The target is a metallo-beta-lactamase domain-containing protein from Pseudomonadota.

Target sequence: MLLEEEGFRVRATPLDHRTPCLGFAIEEGMHINVWKNRLLAMGLQTGPWLKEMKRAVLAGRPDDEPVLAWWKEHGVIHEREVMLGELKAQALQLVQGQKICYVTDVAFHEDNLRRVVELVRGADLLFIESVFLDADVGHAQEKKHLTARQAGTMARAAGARVVIPFHFSPRYAGREAELRAELEAAFGGPVAS

Starting minibinder: MKIKEYNLEDEDVKKYAKEIIENGDARRISLGANELELYLAKKDGKRVLYIKDKEEMFEVILS

Co-folded model of the target and the binder:
């Protein structure tokens, strides 16, 4: 794990290129939105207790676990006990996190394929270089970059949901549609721009 | 999820991209390797991830 910040994790894997490079996965954890109007309808107010309550939900604690809701109003401390399950059913929205991966500066070979697949597995969005057409695969090998076909192959093997190609070689100026079509054919799924 | 690309080789686009980051409540999550920079921000009530290197910045509007 390279970085963890406010519900995001950044993981990296070394990739073989002319010099060692990194592929990245940016993983958003599940997060919890509180519907304030519904909380008020339960006779509760927002307060410092929400932080611990959210931690309990994310830790998978049982629905019958009591939660002490408390807040200060006009100098008076108010307290209410409520079950975690009641909060989850009435006032909380659990939101699944997204996984976004960024892969560039990568040669096409077995070790890199394995590492990219492991890093990218099931990503919602994959940014991946698509530097050359496969007709120029010899040049791609020399430059330690991917063809669009190879990029699509990696994306498919990793099970990415949507792919965004980037870093097209300038030799294909005006022909970017060919790179996208080649990628799409190999990937077999949505290609966004 | 919506994605927008900014080509930072264009000085006018680079200035515009800098203003977007500075005018938002962006937070820099810097990774030293590959000089990749990550910014988490809010735009129109939505969570936004900016992925920036030397040549380009992607704006990813999270769902």
């Amino acid at each position: 794990m390279l970085l963890e910040e406010e519900g995001f994790r950044v993981r990296a894997t070394p990739l073989d290129h002319r010099t060692p490079c990194l592929g990245f996965a940016i993983e958003e954890g599940m997060h919890i939105n509180v519907w304030k109007n519904r909380l008020l309808a339960m006779g509760l107010q927002t307060g410092p207790w929400l932080k611990e309550m959210k931690r309990a939900v994310l830790a998978g604690r049982p629905d019958d676990e009591p939660v002490l809701a408390w807040w200060k109003e006009h100098g008076v401390i108010h307290e209410r006990e409520v079950m975690l399950g009641e909060l989850k059913a009435q006032a909380l929205q659990l939101v699944q996190g997204q996984k976004i991966c960024y892969v560039t500066d990568v040669a096409f070979h077995e070790d890199n394929l394995r590492r990219v697949v492991e890093l990218v597995r099931g990503a919602d969005l994959l940014f991946i270089e698509s530097v050359f057409l496969d007709a120029d695969v010899g040049h791609a090998q020399e430059k330690k970059h991917l063809t669009a076909r190879q990029a699509g192959t990696m994306a498919r093997a990793a099970g990415a949901r949507v792919v965004i190609p980037f870093h097209f070689s300038p030799r294909y100026a005006g022909r970017e549609a060919e790179l996208r079509a080649e990628l799409e054919a190999a990937f077999g799924g949505p290609v966004a721009s | 999820m919506k994605i927008k690309e900014y080509n930072l080789e264009d000085e006018d686009v680079k200035k515009y991209a800098k203003e977007i980051i500075e005018n938002g409540d962006a937070r820099r999550i810097s990774l030293g390797a590959n000089e990749l920079e990550l910014y988490l921000a809010k735009k129109d009530g939505k969570r936004v991830l900016y992925i920036k290197d030397k040549e380009e910045m992607f704006e990813v509007i999270l769902s």

All structures and binding outcomes here were computed, and none was measured in an experiment.

## Variant 1: L62S

The binder's L62, in a loop near its C-terminus, packed against the target's F8. Modelled with the target, the L62S variant was seemingly a much weaker binder, with no reliable placement. Serine is small and polar, and probably could not cover the aromatic ring as leucine had. The starting design remained the reference.

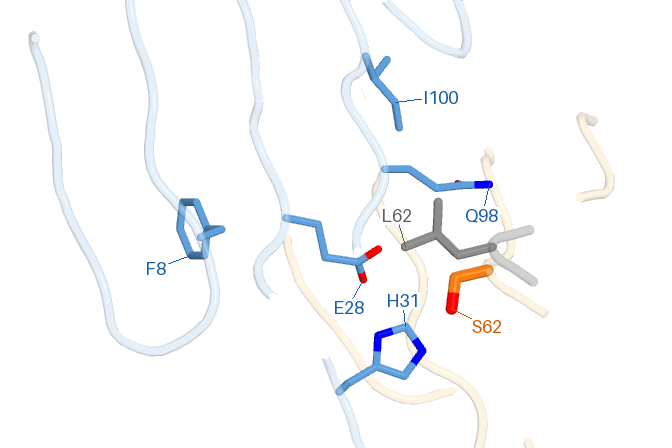
L62S near the target's F8, Q98 and I100, with the old side chain gray, the new one orange and target residues blue. Each close-up shows one of several predicted models, with close polar atoms joined by dashes; the text follows the consensus of the predictions, so the two can differ.

## Variant 2: R47H/S63L

R47, on the binder's third strand, formed a salt bridge with the target's E28, while the terminal S63 hydrogen-bonded to the target's Q98. Relative to the reference, R47H/S63L greatly weakened the predicted association, leaving the pose uncertain. Histidine is shorter than arginine and mostly uncharged, and leucine's side chain cannot hydrogen-bond, but either replacement could have been responsible.

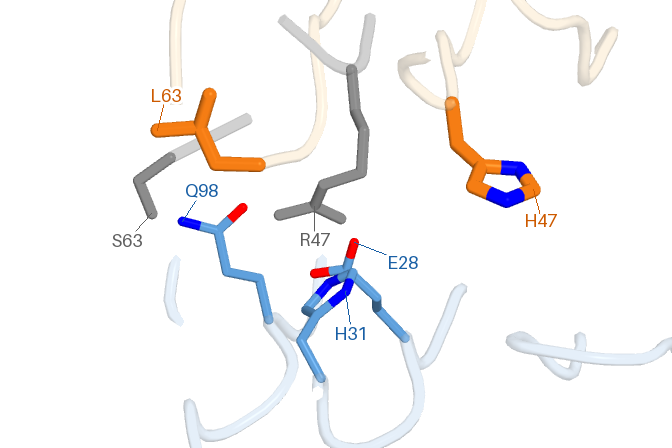
R47H/S63L beside the target's E28, H31 and Q98.

## Variant 3: L36I/S63N

The binder's loop residue L36 rested on the target's F24 and Y102, and S63 hydrogen-bonded to its Q98. The L36I/S63N variant was predicted to bind better, and became the reference.

I36 kept the same aromatic partners. N63 retained the backbone hydrogen bond to Q98 and traded serine's other bond for packing, while the binder's R47 gained contact with the target's H31. A closer fit at either site could explain the gain.

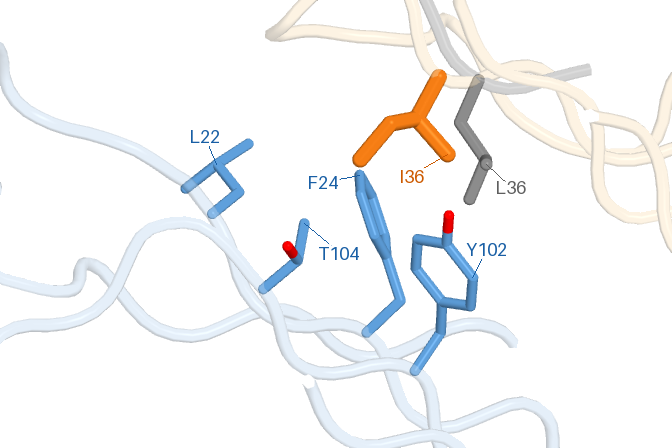
L36I among the target's L22, F24, Y102 and T104.

## Variant 4: R47F/F58W

The binder's R47 touched the target's E28 and H31, and F58, on its fourth strand, sat against the target's Y102, F127 and F166. R47F/F58W was expected to leave complex formation about unchanged, and was not kept.

F47 now packed on the target's F8, and W58 on F127 and I164. The binder's D53 gained packing on Y102 and its L62 on E28 and I100, while its I3 lost F127. New packing may have offset the losses, so the salt bridge seemed dispensable in this combination.

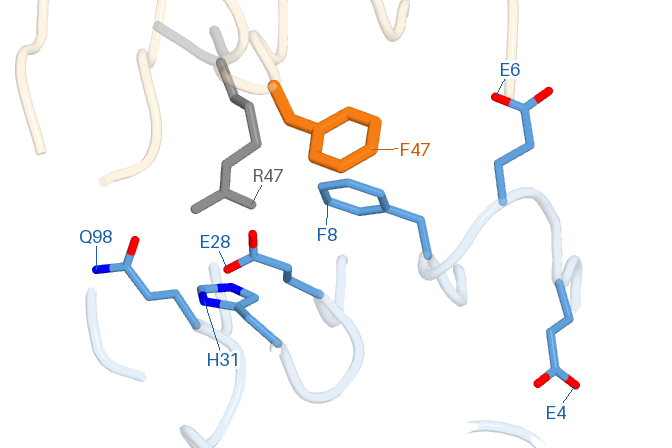
R47F with the target's F8, E28 and H31 nearby.

## Variant 5: E56S/F58V

On the binder's fourth strand, E56 packed on the target's F166 and hydrogen-bonded to H167, next to the aromatic cluster around the binder's F58. In the model, E56S/F58V appeared to be a far weaker binder and had no dependable pose. Both side chains shrank, and valine plausibly left a gap among the target's rings, though its effect was not isolated.

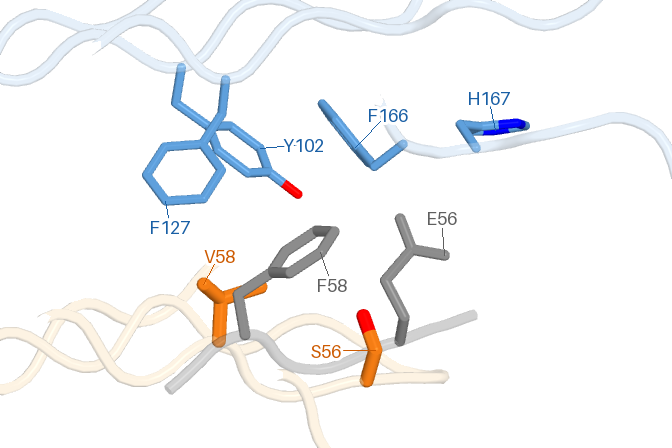
E56S/F58V facing the target's Y102, F127, F166 and H167.

## Variant 6: A26N/E56P

The binder's A26 lay in a loop without lasting target contact, whereas E56 touched the target's F166 and H167. Compared with the reference, A26N/E56P did not appreciably alter the predicted association, and the reference stayed.

N26 also stayed clear of the target. P56 only grazed the target's Y102 and F166, and the binder's D53 gained packing on Y102. Either both replacements mattered little, or their effects cancelled.

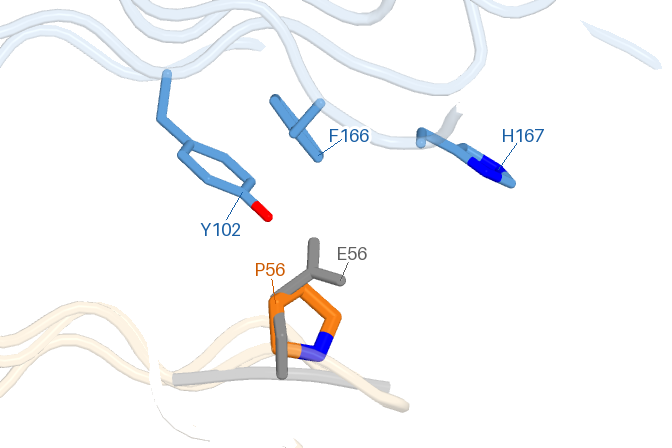
E56P near the target's Y102, F166 and H167.

## Variant 7: I36V/L38P

The binder's I36 packed on the target's F24 and Y102, and L38, on its second strand, covered the target's V10 and I26. The I36V/L38P variant was predicted to bind much worse, and could not be placed with confidence. Valine offers less nonpolar surface, and proline lacks the backbone NH used in strand pairing, so packing and fold may both have suffered.

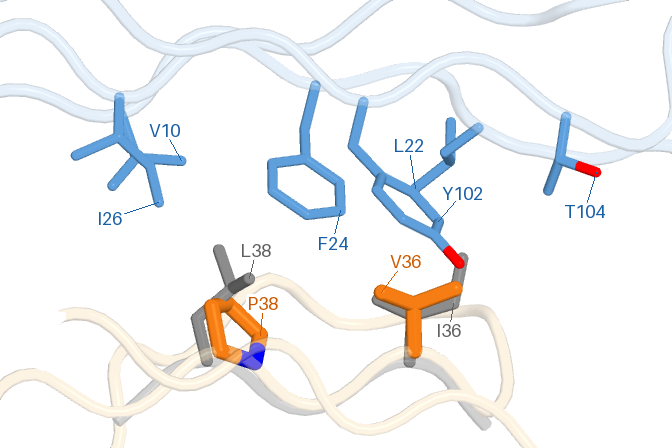
I36V/L38P across from the target's V10, F24, I26 and Y102.

## Variant 8: I29A/F58L

The binder's loop residue I29 touched the target's V10, and F58 met its Y102, F127 and F166. In the model, I29A/F58L strongly disfavored complex formation, with no convincing pose emerging. Alanine removed most of one hydrophobic side chain, and leucine removed a ring. Together with the valine and tryptophan variants, this suggested that position 58 suits an aromatic residue, although each had a second replacement.

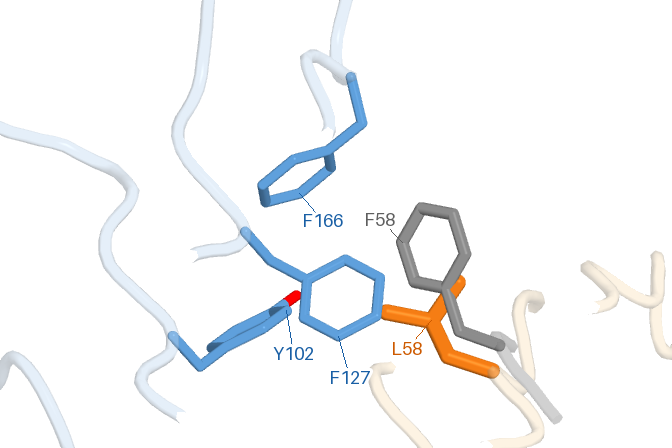
F58L against the target's Y102, F127 and F166.

## Variant 9: D53T/N63S

D53, in a binder loop, hydrogen-bonded to the target's Y102, while N63 contacted its Q98. The modelled D53T/N63S variant looked like a much weaker binder, and its position on the target was unresolved. Serine had been compatible with the starting interface, which put more suspicion on D53T. Threonine may be a poor substitute for a carboxylate accepting tyrosine's hydrogen bond.

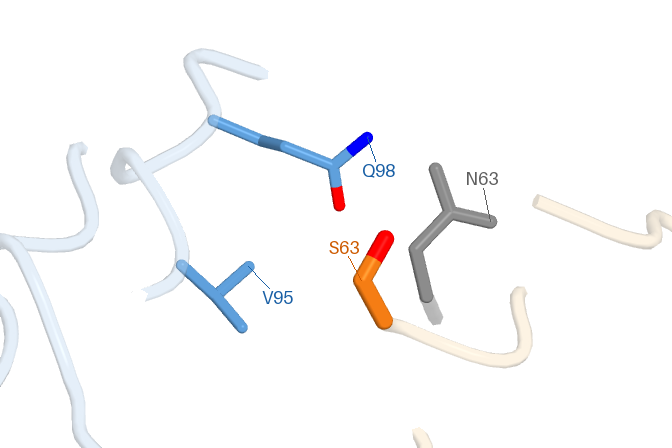
N63S beside the target's V95 and Q98.

## Variant 10: I3L/L49K

I3, on the binder's first strand, packed on the target's L125, F127 and I164. L49, on the third, covered the target's I26 and I100. Against the reference, I3L/L49K sharply weakened the predicted association and yielded no trustworthy pose. Burying lysine's charge against isoleucines would be costly, though the altered branching at position 3 may also have mattered.

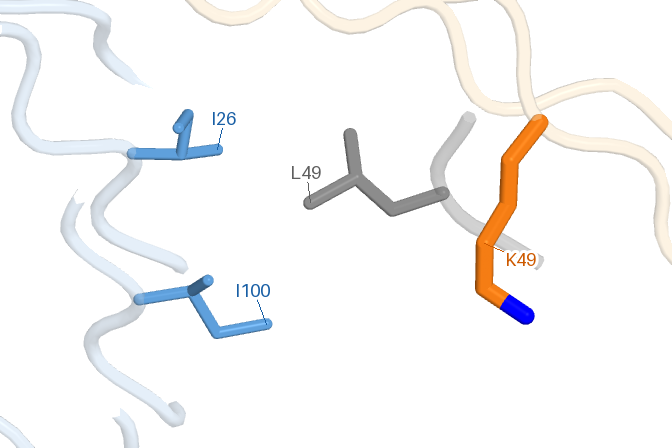
L49K by the target's I26 and I100, with the variant laid onto the earlier design's pose.

## Variant 11: I3V/L62D

The binder's I3 lay against the target's L125, F127 and I164, and L62 against its F8. The I3V/L62D variant was expected to bind far worse, and the model found no firm placement. Aspartate, like serine earlier, put a short polar group where leucine had covered a ring. Valine's shorter reach could have added to the loss.

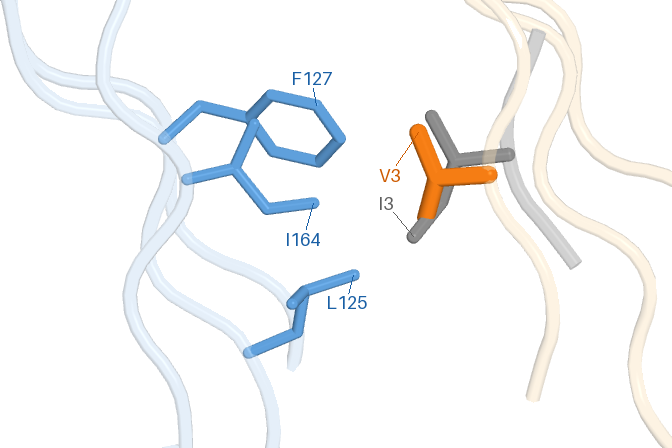
I3V opposite the target's L125, F127 and I164.

## Variant 12: A26N

This time the binder's A26, which had no steady target partner, was replaced alone. A26N was predicted to disfavor complex formation, and was dropped. N26 found no partner either, although the binder's L31 gained packing on the target's L22. The contacts did not explain the decline, which might have come from a change in loop shape.

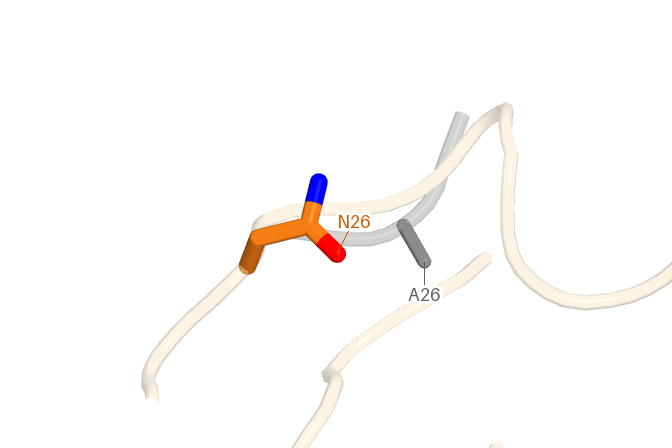
A26N, with the old binder laid onto the new pose and no target residue close enough to draw.

## Variant 13: I21S

I21 sat in the binder's helix, without consistent contact with the target. In the modelled complex, I21S was seemingly a much weaker binder.

S21 made no steady contact, but the pose shifted. The binder's M1 lost the target's I100, while its D53 gained packing on Y102. Isoleucine may have supported the binder's own core, helping to hold the interface strands in place.

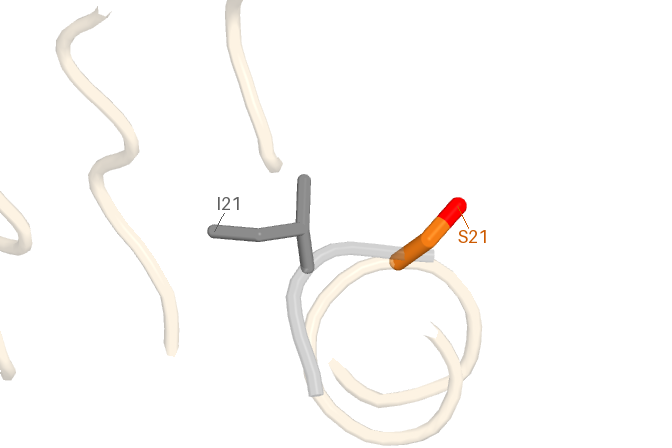
I21S, with the old binder laid onto the new pose and no target residue within drawing range.

## Variant 14: E56P

The binder's E56, which packed on the target's F166 and hydrogen-bonded to H167, was now replaced by itself. Relative to the reference, E56P strengthened the predicted association, and was carried forward.

P56 just brushed the target's Y102 and F166, and the binder's D53 again gained packing on Y102. Proline may have stiffened the end of the neighboring loop, settling D53 against the tyrosine. In variant 6, A26N had apparently masked this benefit.

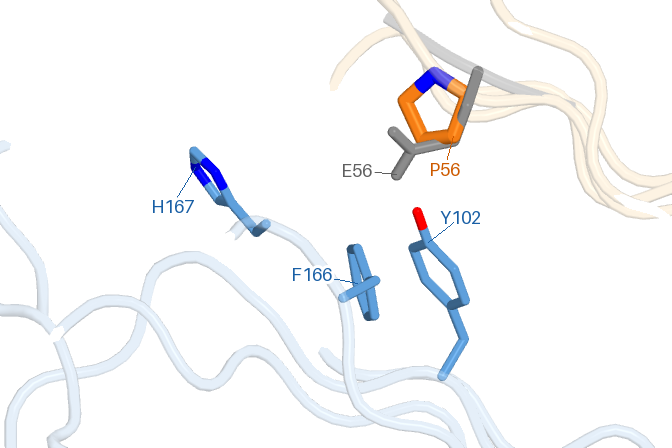
E56P alongside the target's Y102, F166 and H167.

## Variant 15: L40P/D53S

L40, on the binder's second strand, packed on the target's F8, while D53 both packed on and hydrogen-bonded to its Y102. The L40P/D53S variant was predicted to bind much worse, with no credible pose. Proline could have disrupted the strand, and serine could have weakened the link to Y102. Their shares could not be separated.

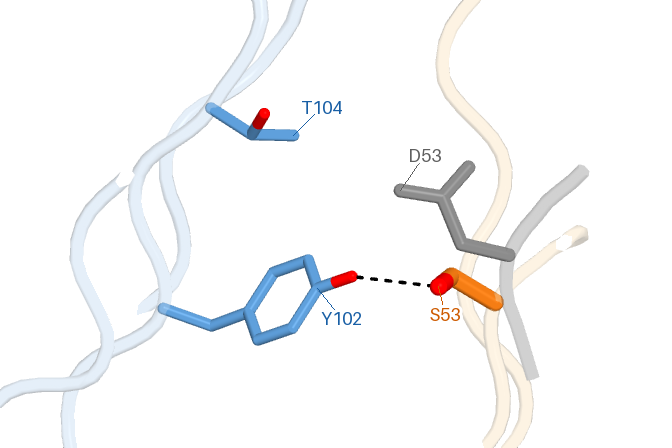
D53S near the target's Y102 and T104.

## Variant 16: L38F/L62I

The binder's L38 covered the target's V10 and I26, and L62 covered its F8. As modelled, L38F/L62I disfavored complex formation by a wide margin.

F38 packed on the target's F24, I26 and Y102, while I62 left F8 and only skimmed E28, Q98 and I100. The binder's M1 lost I100, its A33 lost L22, and its N63 lost the backbone bond to Q98. Both replacements were hydrophobic, so shape was the probable problem.

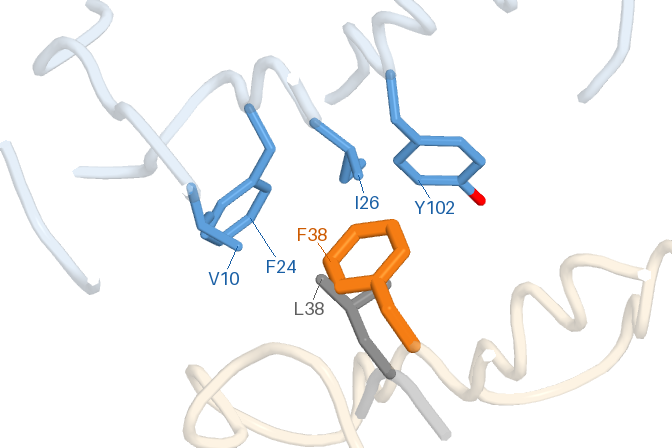
L38F among the target's V10, F24, I26 and Y102.

## Variant 17: V60I/L62E

V60, on the binder's fourth strand, touched the target's F127, and L62 touched its F8. When modelled, V60I/L62E seemed a far weaker binder and lacked a well-defined pose. Glutamate presumably suited F8 poorly, and might also have been repelled by the target's nearby E28. The larger residue at position 60 could not be judged separately.

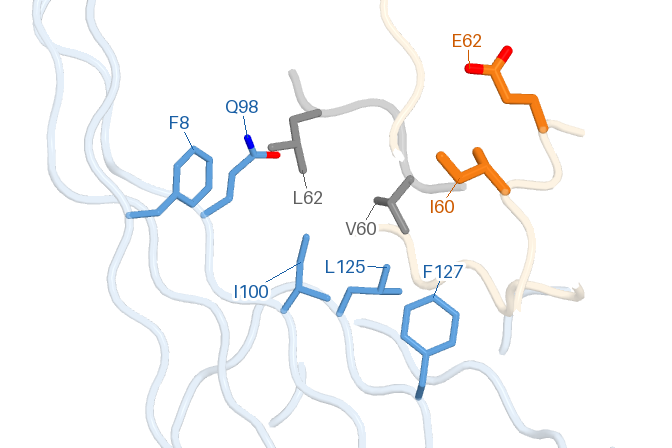
V60I/L62E near the target's F8, I100 and F127, with the variant laid onto the earlier design's pose.

## Variant 18: V13G/N34E

The binder's V13, in the helix, had no steady target contact. Its loop residue N34 packed on the target's C21 and L22 and hydrogen-bonded to the L22 backbone. Compared with the reference, V13G/N34E strengthened the predicted association, and was kept.

Neither G13 nor E34 held a steady contact, and the binder's A33 lost its packing on L22. The contacts did not account for the improvement, and neither replacement could be credited alone.

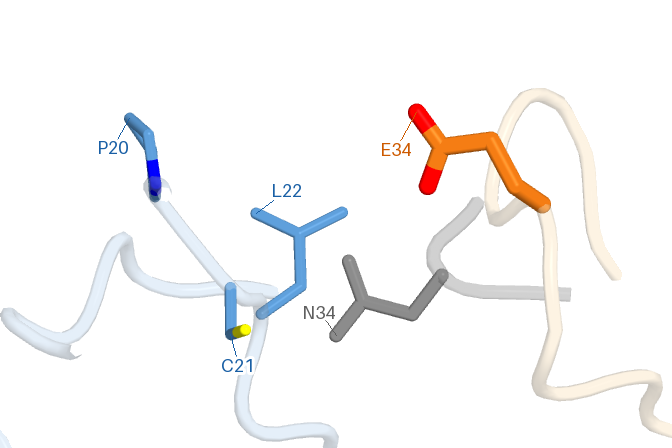
N34E near the target's P20, C21 and L22.

## What the target wants

The best design was variant 18, which carried V13G/N34E/L36I/E56P/S63N and was predicted to bind far better than the start, with a confidently modelled interface.

Final sequence: MKIKEYNLEDEDGKKYAKEIIENGDARRISLGAEEIELYLAKKDGKRVLYIKDKEPMFEVILN

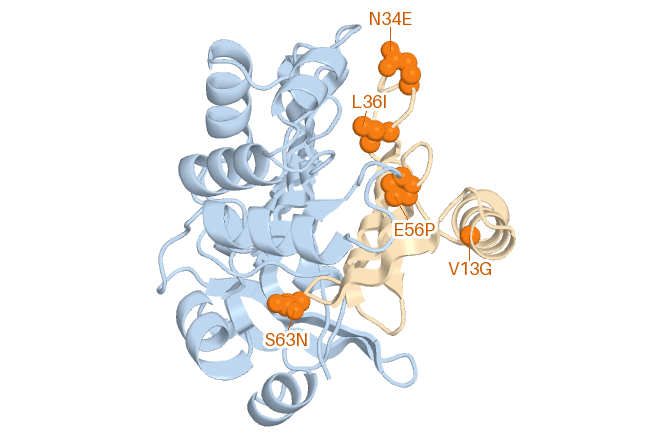
The final complex, with the target pale blue, the binder pale orange and side chains that differ from the start as orange spheres.

The predictions favor a closely fitted hydrophobic face laid over the target's strands. Aliphatic binder residues supplied most of it: I3 on the target's L125, F127 and I164, I29 and L38 on V10, I36 on F24 and Y102, and L49 on I26 and I100. The binder's I51 and V60 also covered F127, its M1 reached I100 and L125, and its L40 and L62 covered F8. Every variant that replaced L62 fared far worse, and position 58 appeared to need an aromatic ring for the cluster around the target's F127.

Among the polar contacts, the predictions favor keeping the binder's D53 against the target's Y102 and the backbone bond from position 63 to Q98. The binder's R47 paired with the target's E28 but seemed negotiable, and proline at binder position 56 did better than the hydrogen-bonding glutamate.

The modelled results argue against polar or charged residues on the hydrophobic face, smaller side chains within it, and proline at binder positions 38 and 40, though most of that evidence came from paired replacements. They also favor leaving the binder's I21 and A26 alone, even though neither steadily touched the target.